Researcher: The surface this nanobody covers on GpW protein is largely helical, mixing charged side chains with a hydrophobic patch beside neighbouring strands.

The target sequence is MTIEKLKAQLDALRAARYSGMLTVKAGDKWLTYKSDAELQAALQDLEREIANAEGRRPARRIRVYASKGL

The starting nanobody is QVQLQESGGGLVQPGGSLRLSCAASGRILSIRSVSWFRQAPGKEREFVATAVFALELTFYADSVQGRFTVSRDNAKNTVYLQMNSLKPEDTAVYYCAIYIELRDGSKYQYWGQGTQVTVSS

Modelled complex:
């Protein structure tokens, strides 16, 4: 892991999207999206996870436990 | 509302394996991503692993690379952290943070309460 590698991946994907590409390289894989909207949503997911890893965004938390009585 | 069930923690010997689960229930359309964090006593919370499923990207802290694997089971709305070759240094409370799309199209991140993992002889 490095956060720097994740950020570099995000920048590369943004550049590809800006160029109008729907086939992009993510890590070691080439992926094809059906629309710009689907690629944008995937990039937003990556943005959120980078922020979570760095602790920059407060996260909504819901506590859930298995109720096994044990 | 979404309810999150964490499980799979416990006491294990060095070299052993555990699989943590973070299961979501409610009006869920899909799980989009997961991050796992851990916190040992007296230490700051640290990043462990991330999966962004639409990009097929997974990232791991250097300390767990090659030993831990993140995955999901969409049919069960569950994400997993498979932990192999466990070391005493892996002893911590582990937290899942999952990003979920609900059936109404809204998206939220949910955090588990934490699951204790103890690695000791």
């Amino acid at each position: 892991m490095t956060i720097e590698k994740l950020k570099a991946q995000l920048d590369a994907l943004r550049a590809a999207r800006y160029s109008g590409m729907l086939t992009v390289k993510a890590g070691d894989k080439w992926l094809t999206y059906k629309s710009d909207a689907e690629l944008q949503a995937a990039l937003q997911d990556l943005e959120r996870e980078i922020a979570n890893a760095e602790g920059r965004r407060p996260a909504r938390r819901i506590r859930v436990y298995a109720s096994k009585g044990l | 509302q979404v309810q999150l069930q964490e499980s799979g923690g416990g006491l294990v010997q060095p070299g052993g394996s555990l699989r943590l689960s973070c299961a979501a229930s409610g009006r869920i359309l899909s799980i989009r991503s997961v991050s796992w964090f851990r916190q040992a006593p007296g230490k700051e919370r640290e990043f462990v692993a991330t999966a962004v499923f639409a990009l097929e990207l997974t990232f791991y802290a250097d300390s767990v690379q090659g030993r831990f694997t993140v995955s999901r089971d969409n049919a069960k709305n569950t994400v997993y952290l498979q932990m192999n070759s466990l070391k005493p240094e892996d002893t911590a409370v582990y937290y899942c943070a999952i990003y979920i799309e609900l059936r109404d199209g809204s998206k939220y991140q949910y955090w588990g309460q934490g699951t204790q993992v103890t690695v000791s002889s």

How do they meet?

Modeller: Every structure and outcome here is a prediction from a modelled interface, not a measurement. Numbering runs sequentially along each chain, without an antibody scheme. The binder's CDR1 loop meets target D45 and E49, CDR2 covers target L13, A42 and L46, and CDR3 reaches target R48.

Researcher: What do the binder edits R32Y, T50D and Y110G do?

Modeller: Computed binding goes down sharply, with no reliable pose. Tyrosine cannot keep R32's salt bridge to target D45, and aspartate puts a negative charge where T50 touches target E49. Either could hurt on this acidic surface.

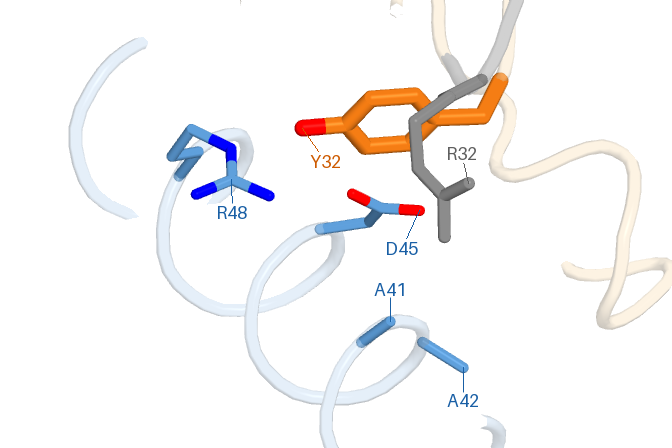
R32Y is overlaid on the earlier pose, with the old side chain gray, the new orange, and target residues including D45 and R48 blue. The close-ups each come from a single predicted structure, whose polar contacts are dashed; the discussion ignores those that don't recur across predictions.

Researcher: And Y99S, K107R and Y108S in CDR3?

Modeller: The variant scores below the working design. In a shifted pose, serine keeps Y99's hydrogen bond to target R48 but loses the ring's packing against target D45 and R48. R107 gains a salt bridge to target D45, apparently too little compensation.

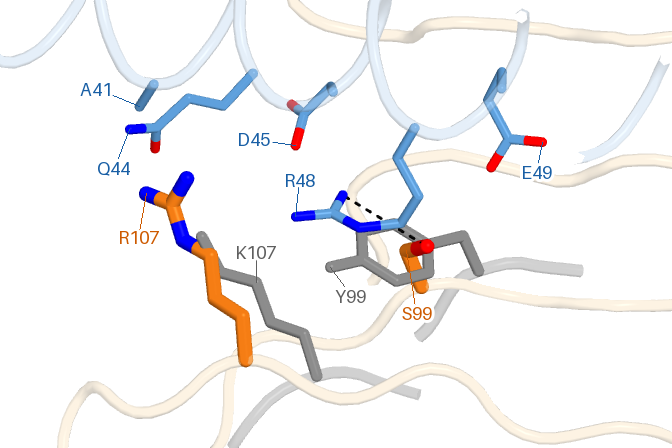
Y99S and K107R appear with target A41, D45 and R48.

Researcher: What about E101Q alone?

Modeller: Computed binding is essentially unchanged, and the edit is not kept. Neither side chain at this CDR3 position steadily touches the target, which may be why the charge matters little.

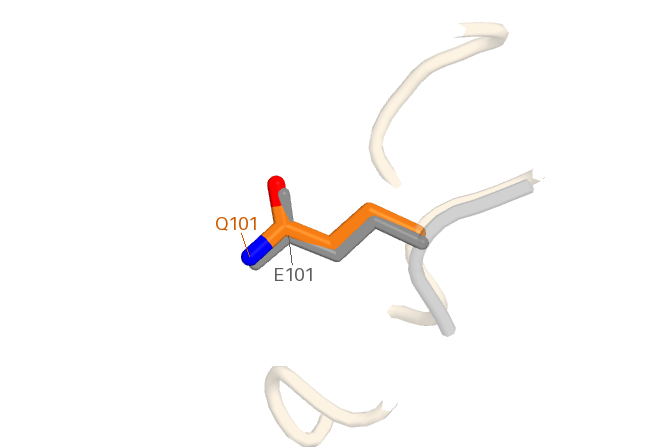
E101Q is shown with no target residue close enough to draw.

Researcher: S33T with Q109E?

Modeller: The pair is predicted to weaken binding greatly. In the working design, S33 hydrogen-bonds to target E49, and Q109 to target N52. The variant has no dependable pose, so contacts cannot explain why such modest edits cost so much.

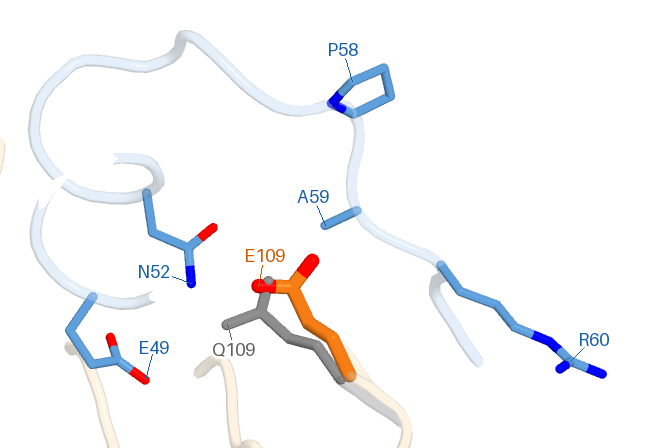
Q109E is overlaid on the earlier pose near target E49 and N52.

Researcher: How do V34T, L57V and Y110K fare?

Modeller: They score far below the working design, and the binder's placement is uncertain. Beforehand, V34 only grazes target E49, L57 rests on target A26, and Y110 has no stable partner. Shortening L57 may cost packing, though the other edits could disturb the loops.

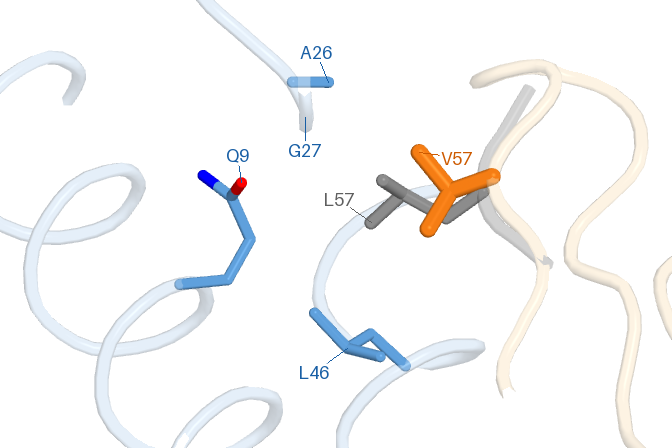
L57V is overlaid on the earlier pose beside target Q9, A26 and L46.

Researcher: L55F and L57R, both in CDR2?

Modeller: The modelled interaction gets much weaker, without a settled pose. L55 nestles among target L13, A26, A42 and L46. Phenylalanine may crowd that hydrophobic patch, while arginine brings a charge to its edge.

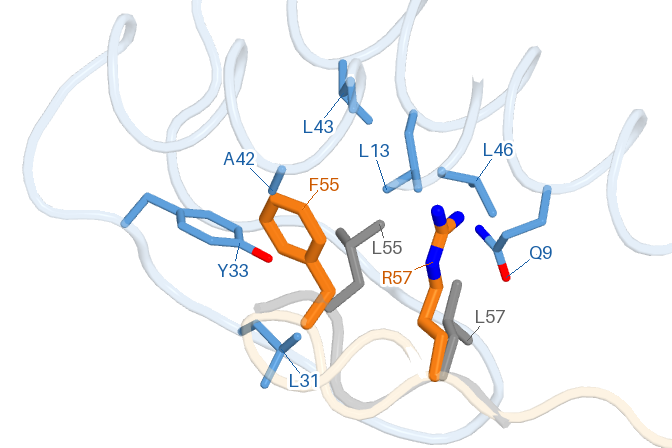
L55F and L57R are overlaid on the earlier pose with target L13, A42 and L46.

Researcher: R32S and S33R, both in CDR1?

Modeller: These are predicted to diminish binding severely, leaving no trustworthy pose. Serine gives up R32's salt bridge to target D45, and arginine may be too long for the spot where S33 meets target E49.

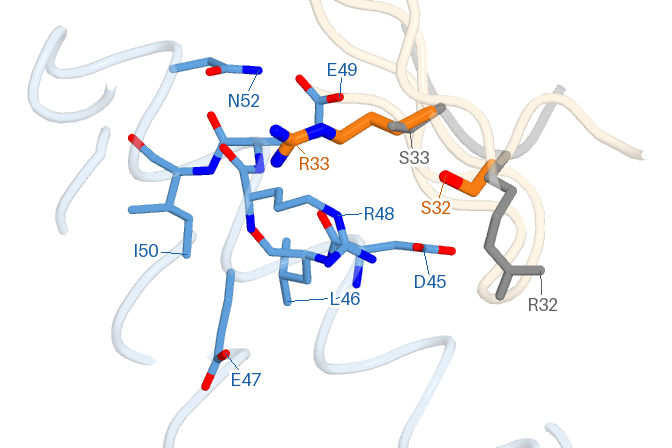
R32S and S33R are overlaid on the earlier pose by target D45 and E49.

Researcher: What happens with S33Y and Y110F?

Modeller: Computed binding drops steeply, and the pose is unresolved. Y110 has no lasting target contact, so the likelier cause is a bulky ring replacing the small serine against target E49.

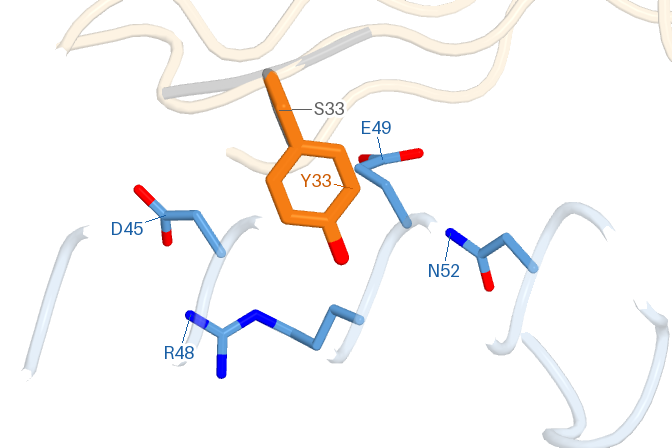
S33Y is overlaid on the earlier pose near target D45 and E49.

Researcher: And F59I with Y99F?

Modeller: This variant scores far below the working design. I59 still touches target L6, but F99, lacking the hydroxyl, loses the hydrogen bond to target R48, along with packing on target D45. The pose changes, moving L57 from target A26 to target Q9 and L46. Neither edit can be blamed alone.

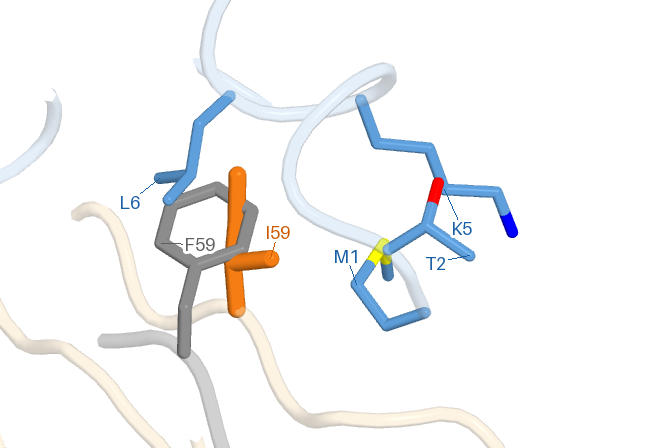
F59I appears with target M1, K5 and L6.

Researcher: F59H with Y108R?

Modeller: Predicted binding weakens greatly, with no clear placement. Histidine is smaller and more polar than F59 and may cover target L6 less well. Y108 has no steady target contact, so its share is unclear.

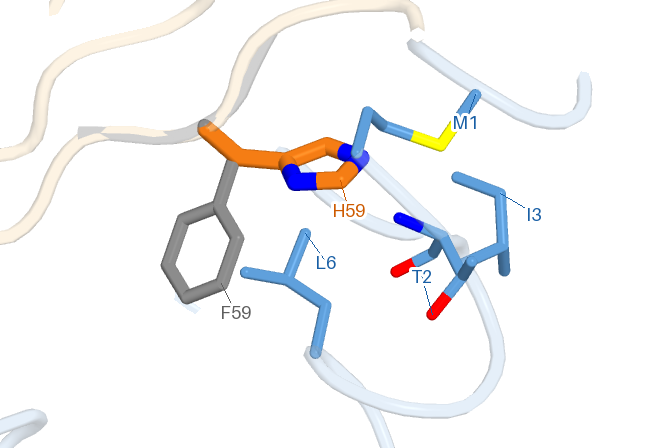
F59H is overlaid on the earlier pose beside target M1, I3 and L6.

Researcher: What of E56R, L57F and Y110W?

Modeller: The modelled interaction gets far weaker, and no convincing pose emerges. E56 lies against target L31 and forms a salt bridge with target K29, so reversing its charge plausibly brings repulsion. The two enlarged side chains may contribute.

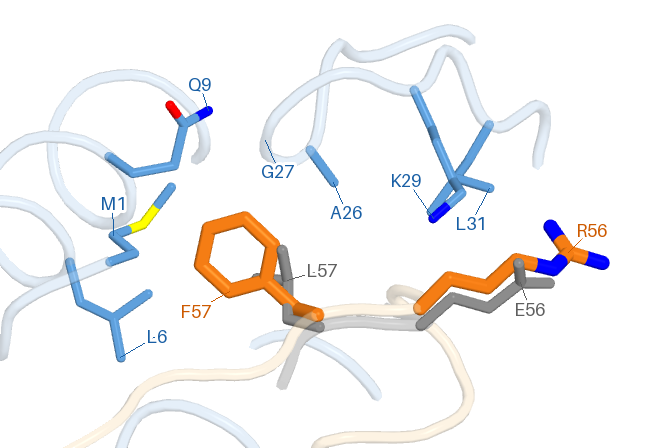
E56R and L57F appear with target A26, K29 and L31.

Researcher: R32V and L55P?

Modeller: Computed binding falls a long way, leaving the pose in doubt. Valine cannot form a salt bridge with target D45, and proline may bend CDR2 while removing leucine's reach toward target L13 and L46.

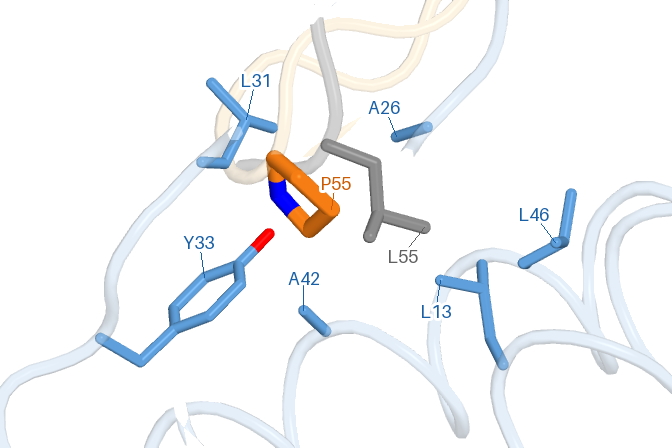
L55P is overlaid on the earlier pose among target L13, A42 and L46.

Researcher: How about S33T and V52L?

Modeller: They are predicted to strengthen binding, and both enter the working design. T33 keeps the hydrogen bond to target E49 and adds packing on target D45. L52 touches target D45, L46 and E49, as valine does. Slightly larger side chains may fit this helix more snugly, though neither edit is isolated. As the pose adjusts, L57 reaches target Q9, while framework F37 and F47 leave target N52 and A53, respectively.

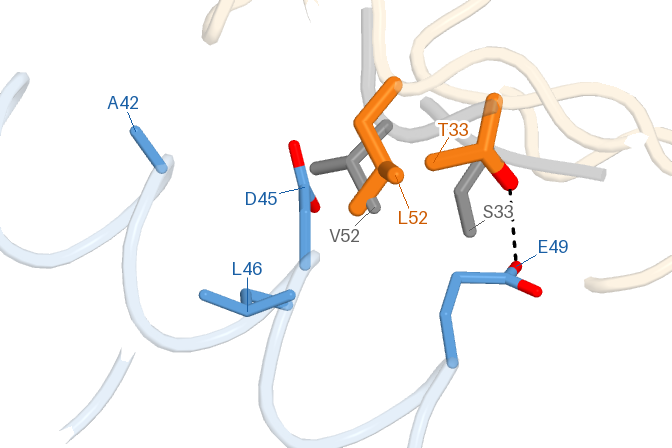
S33T and V52L appear with target D45, L46 and E49.

Researcher: Then T33S, L52V and Y108S?

Modeller: That scores below the new working design. Position 33 loses target D45, L57 leaves target Q9, and Q109 loses the hydrogen bond it now makes to target R48. Position 108 has no steady contact either way, so the reversions probably account for the decline.

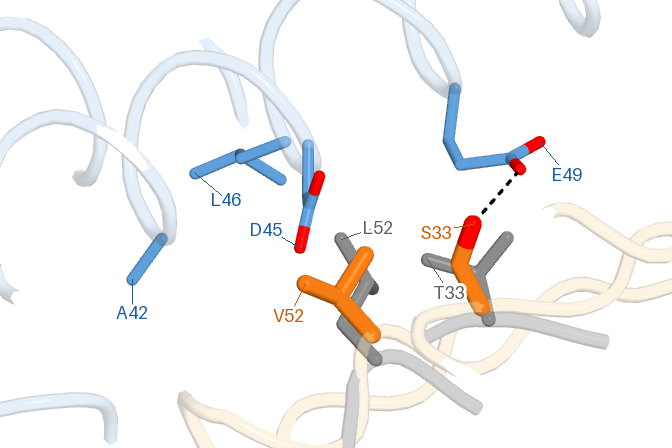
T33S and L52V are shown beside target D45, L46 and E49.

Researcher: T33K by itself?

Modeller: It is predicted to diminish binding greatly. Lysine forms a salt bridge with target E49, but the binder shifts: T50 loses target E49, L52 loses target D45, and Y99 replaces Q109 in hydrogen-bonding to target R48. Compact size seems to matter more here than complementary charge.

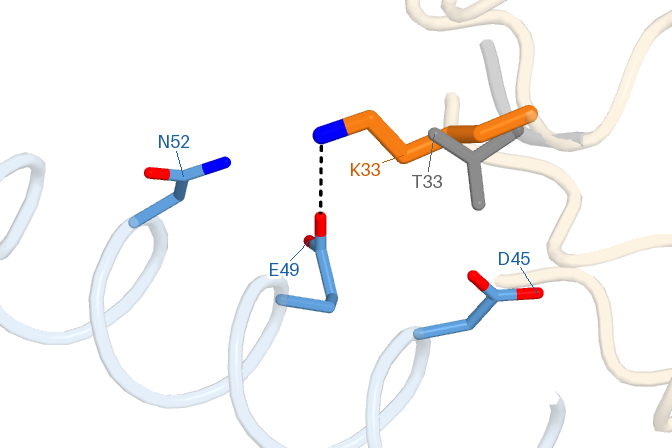
T33K appears with target D45, E49 and N52.

Researcher: L52Y and Y110I?

Modeller: The variant scores far below the working design and cannot be placed reliably. Tyrosine may be too bulky where L52 lies against target D45, L46 and E49, although an effect of Y110I cannot be excluded.

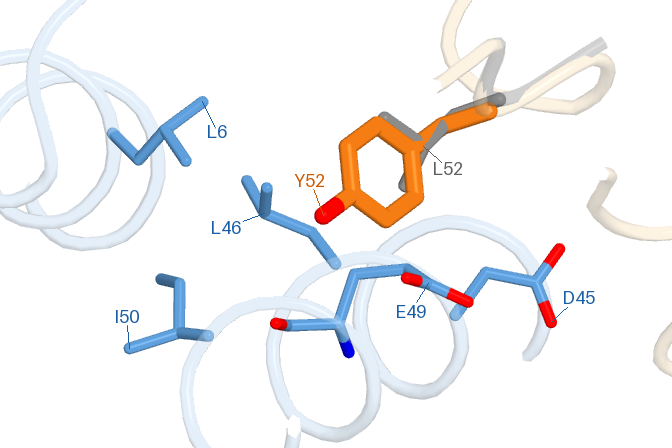
L52Y is overlaid on the earlier pose near target D45, L46 and E49.

Researcher: What do E101Q, S106R and Q109E do?

Modeller: Computed binding goes up, and all three CDR3 edits are carried forward. Q109's hydrogen bond to target R48 and packing on target R48 and Y65 give way to a salt bridge between E109 and that arginine. Framework F47 also gains contact with target R56. Positions 101 and 106 have no steady partners, so the charge pair is the likeliest cause. Yet Q109E with S33T scores far below the starting design, so context seems to matter.

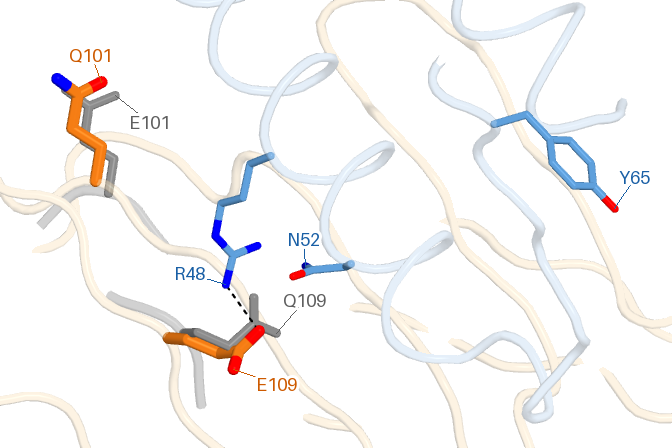
Q109E and E101Q appear with target R48, N52 and Y65.

Researcher: V34A with L52V?

Modeller: The modelled interaction gets much weaker. V52 keeps leucine's partners, but the pose moves and F47 loses target R56. Position 34 has no steady target contact, so alanine might loosen the nanobody's own packing. Contacts alone hardly explain so large a drop.

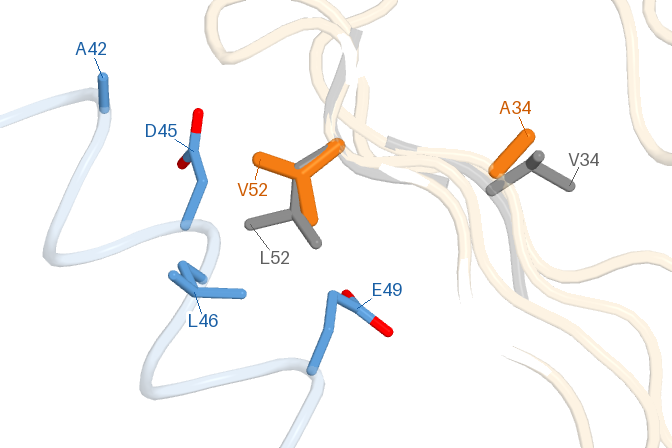
L52V and V34A appear with target D45, L46 and E49, the old binder overlaid on the new pose.

Researcher: And F59R alone?

Modeller: It is predicted to boost binding and joins the working design. In a shifted pose, arginine retains phenylalanine's packing on target M1 and L6, adding a hydrogen bond to the M1 backbone and a salt bridge to target E49. Its long carbon stem and charged tip, a combination isoleucine and histidine lack, apparently outweigh the nearby like charge of target R56.

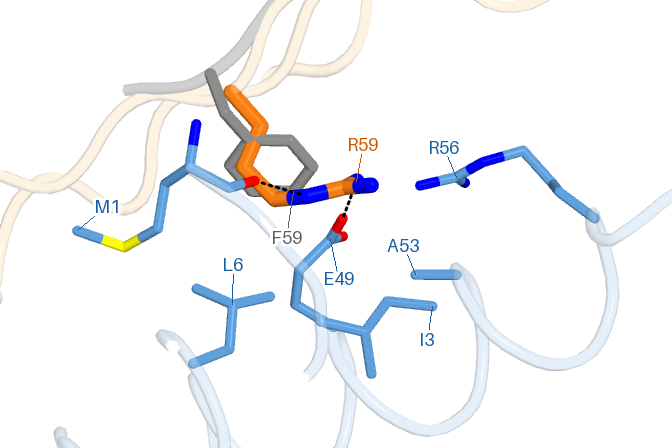
F59R appears with target M1, L6, E49 and R56.

Researcher: Which design is best overall?

Modeller: The one carrying S33T, V52L, F59R, E101Q, S106R and Q109E. It scores far above the start, with a confidently predicted interface.

Its sequence is QVQLQESGGGLVQPGGSLRLSCAASGRILSIRTVSWFRQAPGKEREFVATALFALELTRYADSVQGRFTVSRDNAKNTVYLQMNSLKPEDTAVYYCAIYIQLRDGRKYEYWGQGTQVTVSS

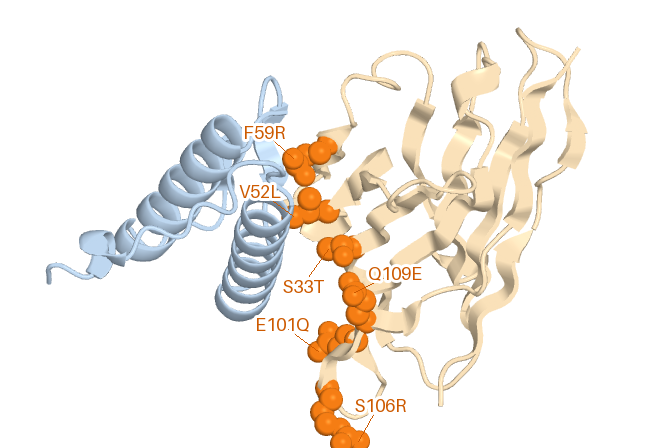
The whole final complex shows the target in pale blue, the binder in pale orange, and side chains that differ from the start as orange spheres.

Researcher: What does this target want from a binder?

Modeller: The predictions favor a hydrophobic CDR2 centre: L52 and L55 against target L46, L55 also reaching target L13 and A42, and L57 on target M1 and Q9. Binder A54 adds a backbone hydrogen bond to target Y33. Around that centre they favor complementary charges, pairing binder R32, E56, R59 and E109 with target D45, K29, E49 and R48, respectively. A compact threonine suits binder position 33, and tyrosine at 99 covers target R48. Among the gains, only F59R is isolated.

They disfavor long or bulky side chains at binder position 33, even with an attractive charge. Less certainly, because those edits come in groups, they argue against aromatic rings at 52 or 55, proline at 55, replacing Y99, removing the charge at 32 and reversing it at 56.